# An antibody on the acidic helix of NapD

The surface this antibody Fv covers on the alphaproteobacterial chaperone NapD centres on a helix where acidic side chains alternate with alanines and a leucine. Neighbouring strands border it on one side, and the end of another helix on the other.

Target sequence: MNVCGCLVHAAPDRVDGCAEDMLAMDGVEIHGRSDEGRFVVVVEDTPSLRASETIMALHQIPGVLSVTLTYHHFEDLTDTPAQAPLSSPTQSGAQTHDHL

Starting antibody: VH: EVQLLESGGGLVQPGGSLRLSCAASGFTSNKYMDSWVRQAPGKGLEWVSSIFDGLDGTYYADSVKGRFTISRDNSKNTLYLQMNSLRAEDTAVYYCARLDFRRKGEGKIIYVWGQGTTVTVSS VL: QAVLTQPASLSASPGASASLTCTLRSGISVDLNFQYWYQQKPGSPPQYLLRYLSDLLKQQGSGVPSRFSGSKDASANAGILLISGLQSEDEADYYCMITYNNHRVFGGGTKLTVL

A model of the two together, with the target as the first chain:
């Protein structure tokens, strides 16, 4: 299961609305906000969507100015080797070579 | 299983004060938005105030700003609305509502309303 | 003038579909605001039905039948609640709501009659 940390920045007139909109999304948790409309957000895989797809949907929320990936972690929730990560763009082959 | 139950309504004179309570039970998330919404007799819904628990945010309708205070006591799992300087136009049924972070992977939203408590502001 | 405008009433036959509109004031775009929909029966609290912004950003309320769905008409600047296969228990008041300038604003409501 993929777990991603994100910093989401909302326009000043949309801070409350963005919080409500993100809170209701499956796989999204908000862990804090600043006075300037920045949210610390955690995104996990769901049965219907990968975390990466949900992160792309965060960009479409009205008033979201930016979504910045701050970390990426694969979490093994079972004891089987089949839970080993699929080839992920967050490993050494990424074009930016940033660790996510 | 999830429930919200309002209490504390009653008859009060203009200029008076009243504190409404909303007891929450059966919820498992610590991230949610609670709201007070009122409905005057024979009228539509009017949002009053919201609080984002775990996120430190409170918001008020212009009609109540400075007179009403939303708060929450997590040890009692209870939402409050302190209403001061009450006016005849504050007469309504007051509902509490919770938008809760639902169980992961189900794609459904849990948005629960209480049964309401009646506030009458009359001389 | 009003932030949200809903028709006061709408009638439709059992088994038909009803299309309930929620028109946003000029300067407030249906493409930039989630429309939240609530049902209220006489003597009861409102119940959340669904919200809609786009096919990627929509959510049904828990226990709400799939015959309730959301959409929008961008040319009319309106949110739409579609109720298909109308049943007698769908007779109720329906409210839309948006979050605008950090305020939550309800429409005036539509009374749906199922004849």
């Amino acid at each position: 299961m993929n777990v991603c940390g994100c910093l989401v920045h909302a326009a000043p007139d949309r801070v409350d609305g963005c919080a409500e909109d993100m809170l209701a999304m499956d796989g999204v948790e908000i862990h804090g906000r600043s006075d300037e409309g920045r949210f610390v957000v955690v995104v996990e895989d769901t049965p219907s969507l990968r975390a990466s797809e949900t992160i792309m949907a965060l960009h479409q929320i009205p008033g979201v100015l930016s979504v910045t990936l701050t970390y990426h972690h694969f979490e093994d929730l079972t004891d089987t080797p089949a839970q080993a990560p699929l080839s992920s763009p967050t490993q050494s082959g990424a074009q930016t070579h940033d660790h996510l | 299983e999830v429930q919200l139950l309002e209490s504390g309504g009653g008859l009060v004179q203009p200029g008076g004060s009243l504190r409404l309570s909303c007891a929450a039970s059966g919820f498992t998330s610590n991230k949610y938005m609670d709201s007070w919404v009122r409905q005057a007799p024979g009228k539509g819904l009017e949002w009053v105030s919201s609080i984002f628990d775990g996120l430190d945010g409170t918001y008020y309708a212009d009609s109540v700003k400075g007179r009403f205070t939303i708060s929450r006591d997590n040890s009692k799992n209870t939402l409050y609305l302190q209403m001061n300087s009450l006016r005849a136009e504050d007469t309504a049924v007051y509902y509490c509502a919770r938008l809760d972070f639902r169980r992961k992977g189900e794609g459904k939203i849990i948005y629960v309303w209480g049964q309401g408590t009646t506030v009458t502001v009359s001389s | 003038q009003a932030v949200l405008t809903q028709p006061a009433s709408l009638s439709a036959s059992p088994g038909a579909s009803a299309s309930l509109t929620c028109t946003l004031r000029s300067g407030i775009s249906v493409d930039l605001n989630f429309q939240y929909w609530y049902q209220q029966k006489p003597g009861s609290p409102p119940q959340y039905l669904l919200r809609y912004l786009s096919d990627l950003l929509k959510q049904q309320g828990s226990g709400v039948p799939s015959r309730f769905s959301g959409s929008k008409d961008a040319s009319a600047n309106a949110g739409i609640l579609l109720i298909s296969g109308l049943q007698s228990e769908d007779e109720a008041d329906y409210y839309c709501m948006i979050t605008y300038n950090n305020h939550r604003v309800f429409g005036g409501g539509t009374k749906l009659t199922v004849l």

Numbering runs sequentially along each chain and follows no antibody scheme. Antibody residues are always marked heavy or light, and all others belong to NapD. The structures and binding outcomes here are predictions, with no experimental measurements behind them.

At the start, light Arg104 forms salt bridges with the target's Asp16 and Glu20, while light Tyr36 and light Arg51 engage Asp21. Heavy Phe101 rests against Leu23, and light CDR2 reaches toward Pro62.

## Along the helix and its preceding loop

The predicted effect of heavy I109F + light F34Y is weaker binding. In the starting design, heavy Ile109 lies against Ala24 and light Phe34 against Asp21. Both replacements add bulk, but the candidate cannot be placed reliably on NapD, so crowding is only a guess. The starting design stays.

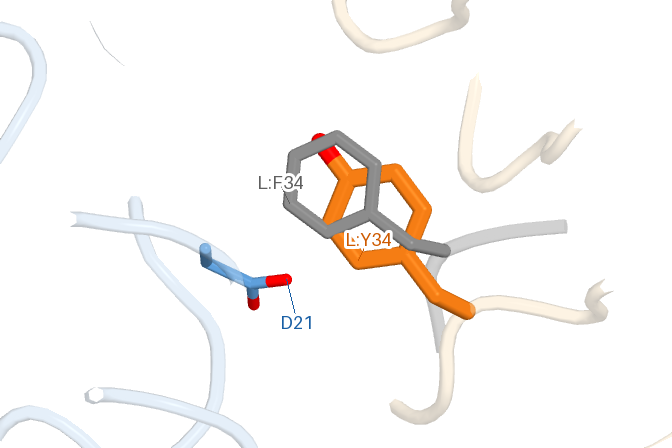
Light F34Y is shown with the old side chain in gray, the new one in orange and the target's Asp21 in blue. Dashes in these pictures mark polar contacts in a single prediction; the text goes by what most predictions agree on, which may be fewer bonds.

When heavy R102N + heavy K104H + light N102Y is applied, binding is expected to weaken greatly. Heavy Arg102 has no steady partner beforehand, but heavy Lys104 pairs with Glu44, and light Asn102 hydrogen-bonds to the backbone of Pro12 and Asp16. A mostly neutral histidine and a bulky tyrosine probably fill those roles poorly, though no dependable structure confirms it. The candidate is dropped.

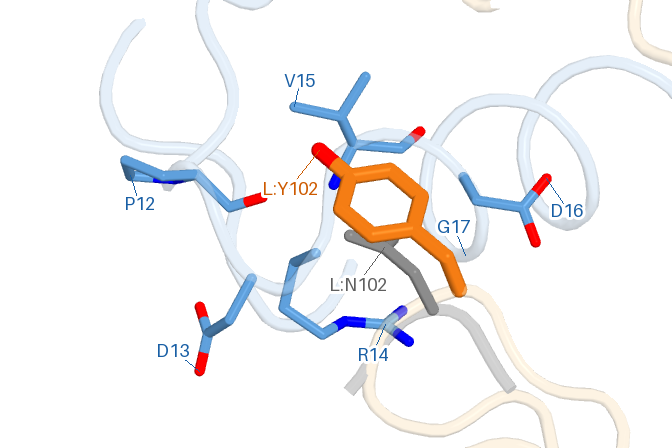
Light N102Y is laid onto the earlier pose beside the target's Pro12 through Gly17.

Due to heavy K31Y + heavy M33R + light T99H, the interaction is predicted to be greatly reinforced. Heavy Lys31 only grazes the target, whereas the tyrosine settles against His31. Heavy Met33 merely touches Glu20, whereas the arginine forms salt bridges with Asp16 and Glu20. Light His99 keeps the threonine's contact with Gly17 and hydrogen bond to Glu20, and adds packing against Glu20.

Positive charge facing an acidic helix is a plausible explanation, but the changes arrive together and none can be credited alone. This becomes the best design so far.

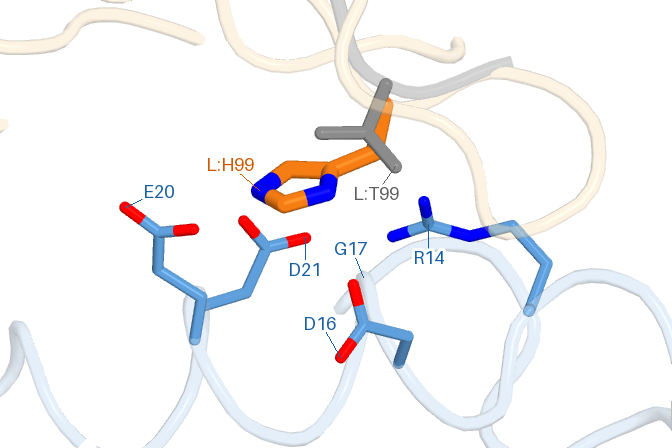
Light T99H is shown with the target's Asp16, Gly17, Glu20 and Asp21.

## Aromatic rings beside the helix

The heavy F52Y + light F34Y pair is expected to compromise affinity severely. Heavy Tyr52 keeps the phenylalanine's contacts with Ala19 and the target's Arg33, and adds a hydrogen bond to Asp16. Light Tyr34 still meets Asp21 but loses Ile61 and Pro62, which suggests that a hydroxyl suits this nonpolar patch poorly. The pair is set aside.

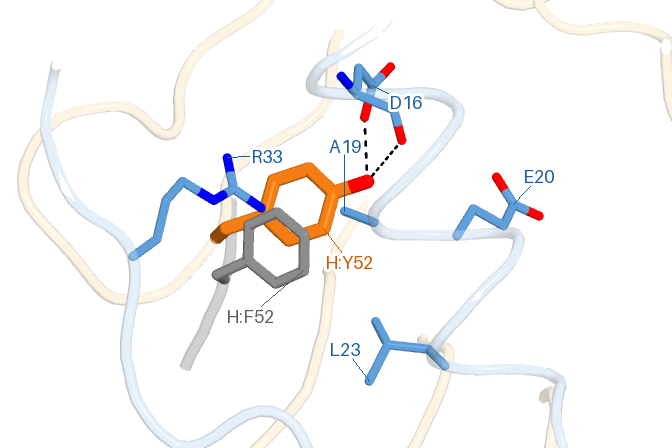
Heavy F52Y is shown with the target's Asp16, Ala19 and Arg33.

With heavy F101H + light N101L on the binder, predicted affinity falls below that of the best design so far. Both CDR3 positions go from glancing to closer contact: heavy His101 meets Leu23 and hydrogen-bonds to the Val28 backbone, and light Leu101 leans on Asp13. However, heavy Arg33 loses its salt bridge to Glu20 and comes near the target's own Arg33, a like charge. Those costs may outweigh the local gains, and neither change is kept.

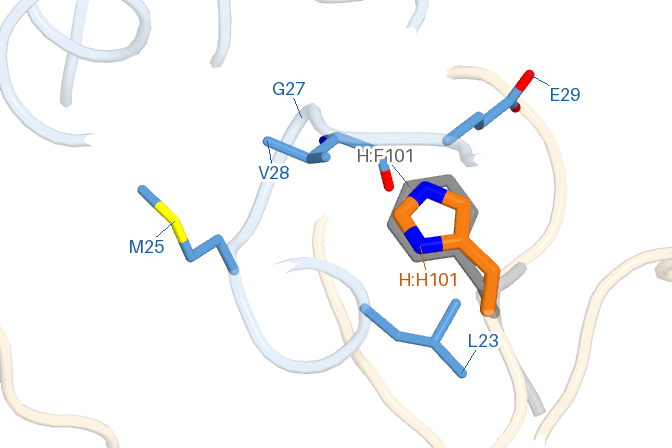
Heavy F101H is shown with the target's Leu23, Val28 and Glu29.

## The acidic pair and the Pro62 rim

Light N33D + light R104K behaves as a badly compromised binder in the prediction. Light residue 33 only skims the rim in either form. Light Arg104 spans Asp16 and Glu20, but lysine holds only Glu20, probably because its compact charged tip cannot bridge as arginine's broad guanidinium does. Light Phe34 also loses its packing against Ile61, and light Tyr36 against Glu20. The candidate is dropped.

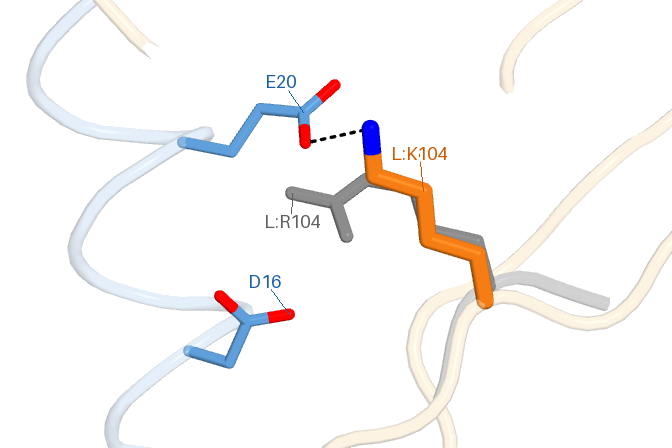
Light R104K is shown with the target's Asp16 and Glu20.

The expected effect of light L32W + light R104G is much weaker binding. The tryptophan rests on Pro62, which the leucine hardly reaches, but glycine gives up the salt bridges to Asp16 and Glu20, and the antibody shifts on the target. Extra packing at the rim seems a poor exchange for central charge pairing, and both changes are discarded.

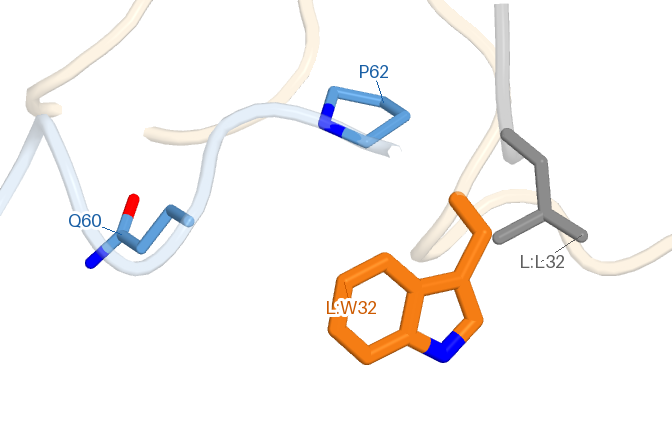
Light L32W is shown with the target's Gln60 and Pro62.

When heavy G107R + light N33W is applied, the hold on NapD is predicted to weaken sharply. Heavy Gly107 in CDR3 has no lasting contact in the best design so far, and light Asn33 just brushes Pro62. Large side chains might disturb these loops, but the candidate has no trustworthy pose and the contacts do not explain the loss. It is not kept.

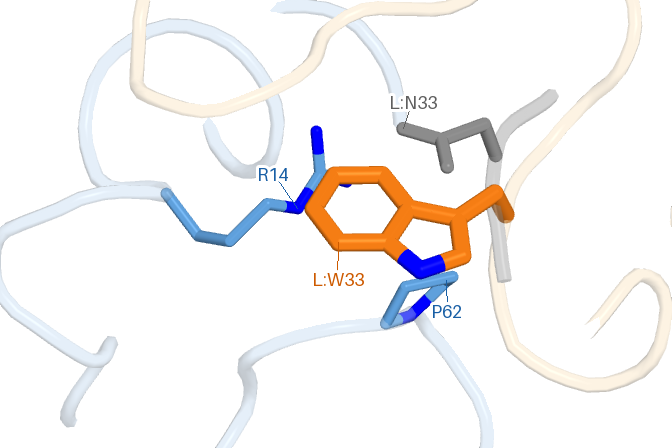
Light N33W is shown with the target's Arg14 and Pro62.

## Both chains around Asp16 and Glu20

Due to heavy L55S + heavy G57S + light N101G, the modelled interaction is severely undermined. Heavy residue 55 has no steady contact either way, and light residue 101 loses a faint touch on Asp13. Heavy Ser57 gains a hydrogen bond to Asp16, yet the pose shifts, light Asn102 loses its bond to the Asp16 backbone, and heavy Leu99 leaves Leu23. Removing one glycine and adding another may reshape the loops. The candidate is set aside.

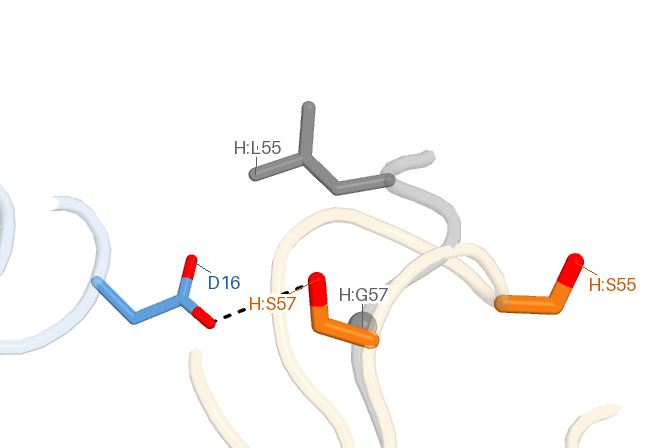
Heavy L55S + heavy G57S is shown near the target's Asp16, with the old binder laid onto the new pose.

The light Y36N + light R104P pair is predicted to compromise affinity heavily. Light Tyr36 lies against Glu20 and hydrogen-bonds to Asp21, whereas the shorter asparagine scarcely reaches Glu20. Proline offers nothing in place of the arginine's salt bridges. Both changes take partners away from the helix's acids, the likely cause of the loss, and neither is retained.

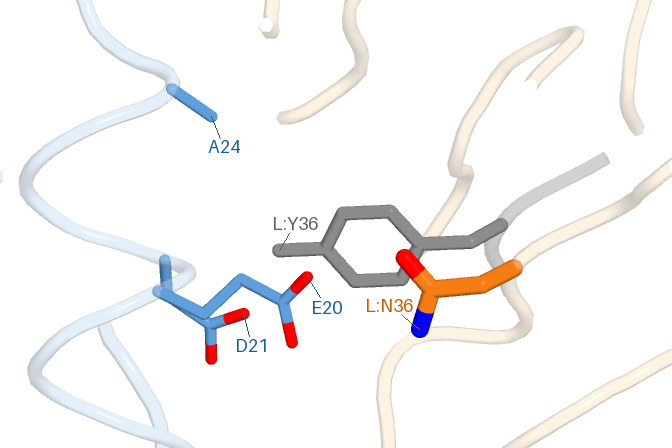
Light Y36N is shown with the target's Glu20, Asp21 and Ala24.

With heavy F52Y + heavy G105R on the binder, predicted affinity rises above that of the best design so far. Heavy Tyr52 again adds a hydrogen bond to Asp16 while preserving the ring's packing. Heavy residue 105 has no steady contact before or after, but nearby heavy Arg103 now bonds to the Asp26 backbone, and heavy Tyr111 to Glu20. The new arginine may therefore act indirectly through CDR3.

Both changes are carried forward. The contrast with heavy F52Y + light F34Y casts suspicion on light F34Y, although no change is tested alone.

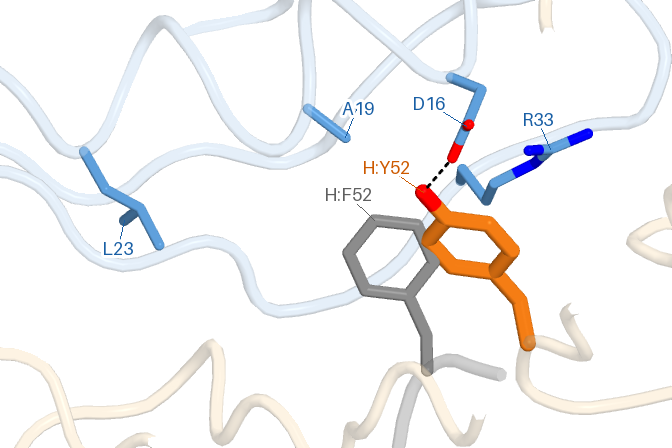
Heavy F52Y is shown with the target's Asp16, Ala19, Leu23 and Arg33.

Heavy D56G + heavy Y111V + light H99T is modelled as a much poorer binder. Removing heavy Asp56 ends a close approach to the like-charged Asp35. But heavy Tyr111 and light His99 both hydrogen-bond to Glu20, and their smaller replacements make no steady contact. The antibody shifts, and heavy Tyr31 leaves the strand at Ile30 to Gly32. Lost support around Glu20 probably outweighs any relief of repulsion, and the candidate is dropped.

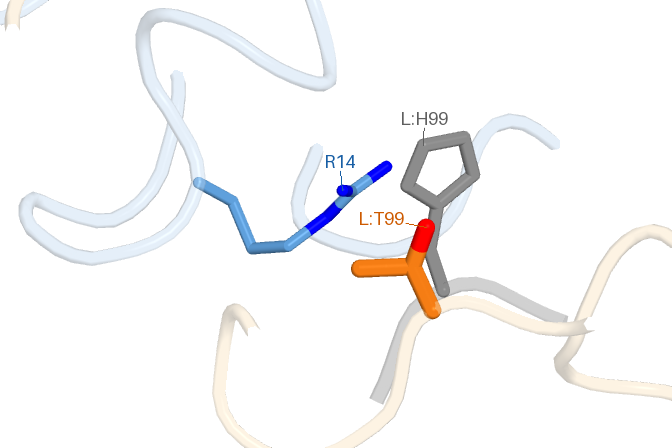
Light H99T is shown near the target's Arg14, with the old binder laid onto the new pose.

The predicted effect of heavy Y52N + light L56I + light R104K is far weaker binding. The asparagine loses the tyrosine's packing and its bond to Asp16, and the isoleucine loses the leucine's contact with Ala57. Lysine again pairs only with Glu20. Heavy Arg33 picks up a salt bridge to Asp16, apparently too little to compensate. None of these changes is kept.

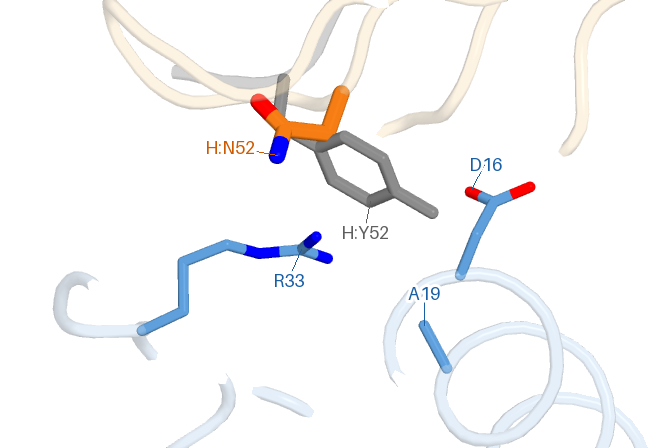
Heavy Y52N is shown with the target's Asp16, Ala19 and Arg33.

## The helix ends and the adjacent strand

When heavy R102S + light Y36V + light N102D is applied, binding is expected to weaken greatly. The serine loses the arginine's hydrogen bond to His31, and the valine loses the tyrosine's hold on Glu20 and Asp21. Light Asn102 bonds to the backbone at the start of the helix, while aspartate hardly touches it. Aspartate lacks the amide's donor group and may also be repelled by Asp13 and Asp16. The pose shifts, and the candidate is discarded.

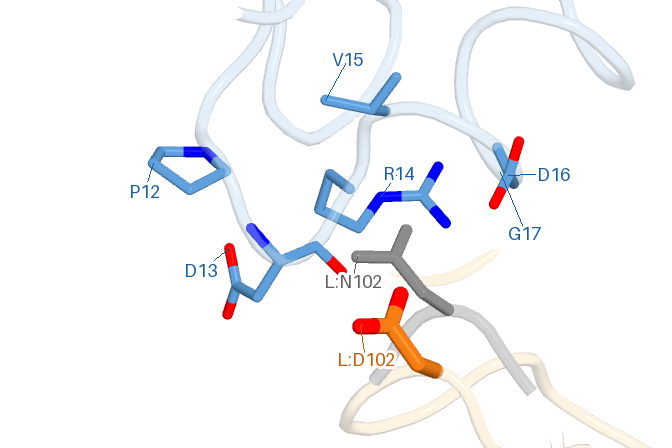
Light N102D is shown with the target's Pro12 through Gly17.

Due to heavy F101I + light H99N, the interaction is expected to be badly undermined. In the best design so far, heavy Phe101 covers Ala19, Leu23 and Ile30, and light His99 lies over Asp16 and Gly17 while bonding to Glu20. Smaller side chains may fail to fill these spaces, though no reliable pose shows what they do. Both rings stay.

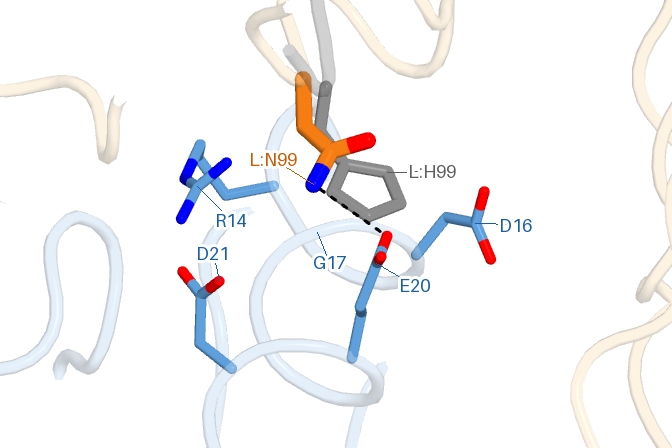
Light H99N is shown with the target's Asp16, Gly17 and Glu20.

The heavy R33Y + heavy D56R + light R51W combination is predicted to compromise affinity severely. Arginine in place of heavy Asp56 could in principle complement Asp35. However, the candidate removes the charge pairing heavy Arg33 with Glu20, and replaces framework residue light Arg51, which bonds to the Glu20 backbone and lies against Leu23 and Ala24. Its placement is too uncertain to separate these effects, and it is not adopted.

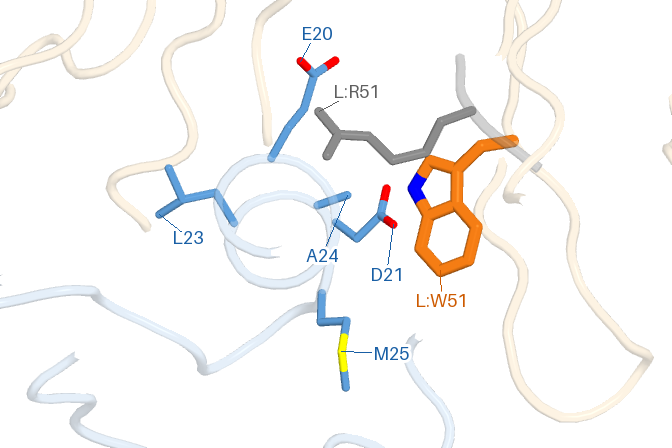
Light R51W is shown with the target's Glu20, Asp21, Leu23 and Ala24.

## The whole interface

The best design overall carries heavy K31Y + heavy M33R + heavy F52Y + heavy G105R + light T99H. It is predicted to bind far better than the starting antibody, and its interface is modelled with confidence.

Final antibody: VH: EVQLLESGGGLVQPGGSLRLSCAASGFTSNYYRDSWVRQAPGKGLEWVSSIYDGLDGTYYADSVKGRFTISRDNSKNTLYLQMNSLRAEDTAVYYCARLDFRRKREGKIIYVWGQGTTVTVSS VL: QAVLTQPASLSASPGASASLTCTLRSGISVDLNFQYWYQQKPGSPPQYLLRYLSDLLKQQGSGVPSRFSGSKDASANAGILLISGLQSEDEADYYCMIHYNNHRVFGGGTKLTVL

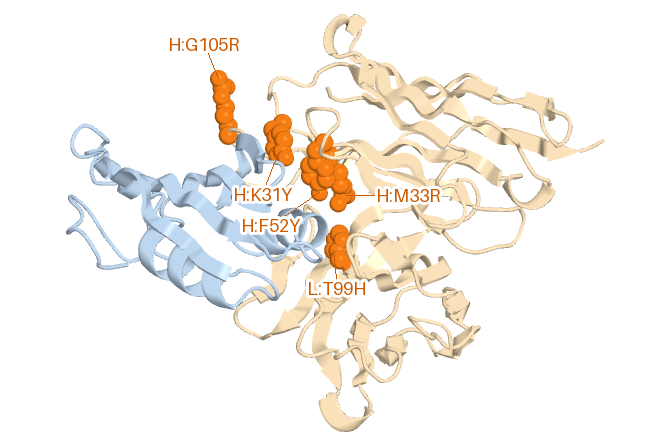
The final complex shows NapD in pale blue and the antibody in pale orange, with side chains that differ from the start as orange spheres.

The predictions favor surrounding NapD's acids with positive charges and hydrogen-bond donors. Asp16 and Glu20 are served by light Arg104 and heavy Arg33, together with the polar rings of heavy Tyr52, heavy Tyr111 and light His99. Light Tyr36 meets Asp21, heavy Arg103 meets Asp26, and the neutral amide of light Asn102 holds the backbone where the helix begins. They also favor aromatic packing alongside these polar contacts, with heavy Phe101 over Ala19, Leu23 and Ile30, and heavy Tyr31 on the adjacent strand.

Because every candidate combines changes, advice on any single position is an inference. With that caution, the predictions argue against replacing light Arg104, even with lysine, against shrinking the rings around Glu20, and against adding a hydroxyl to light Phe34. They favor keeping the central network intact over gaining a new contact at the rim.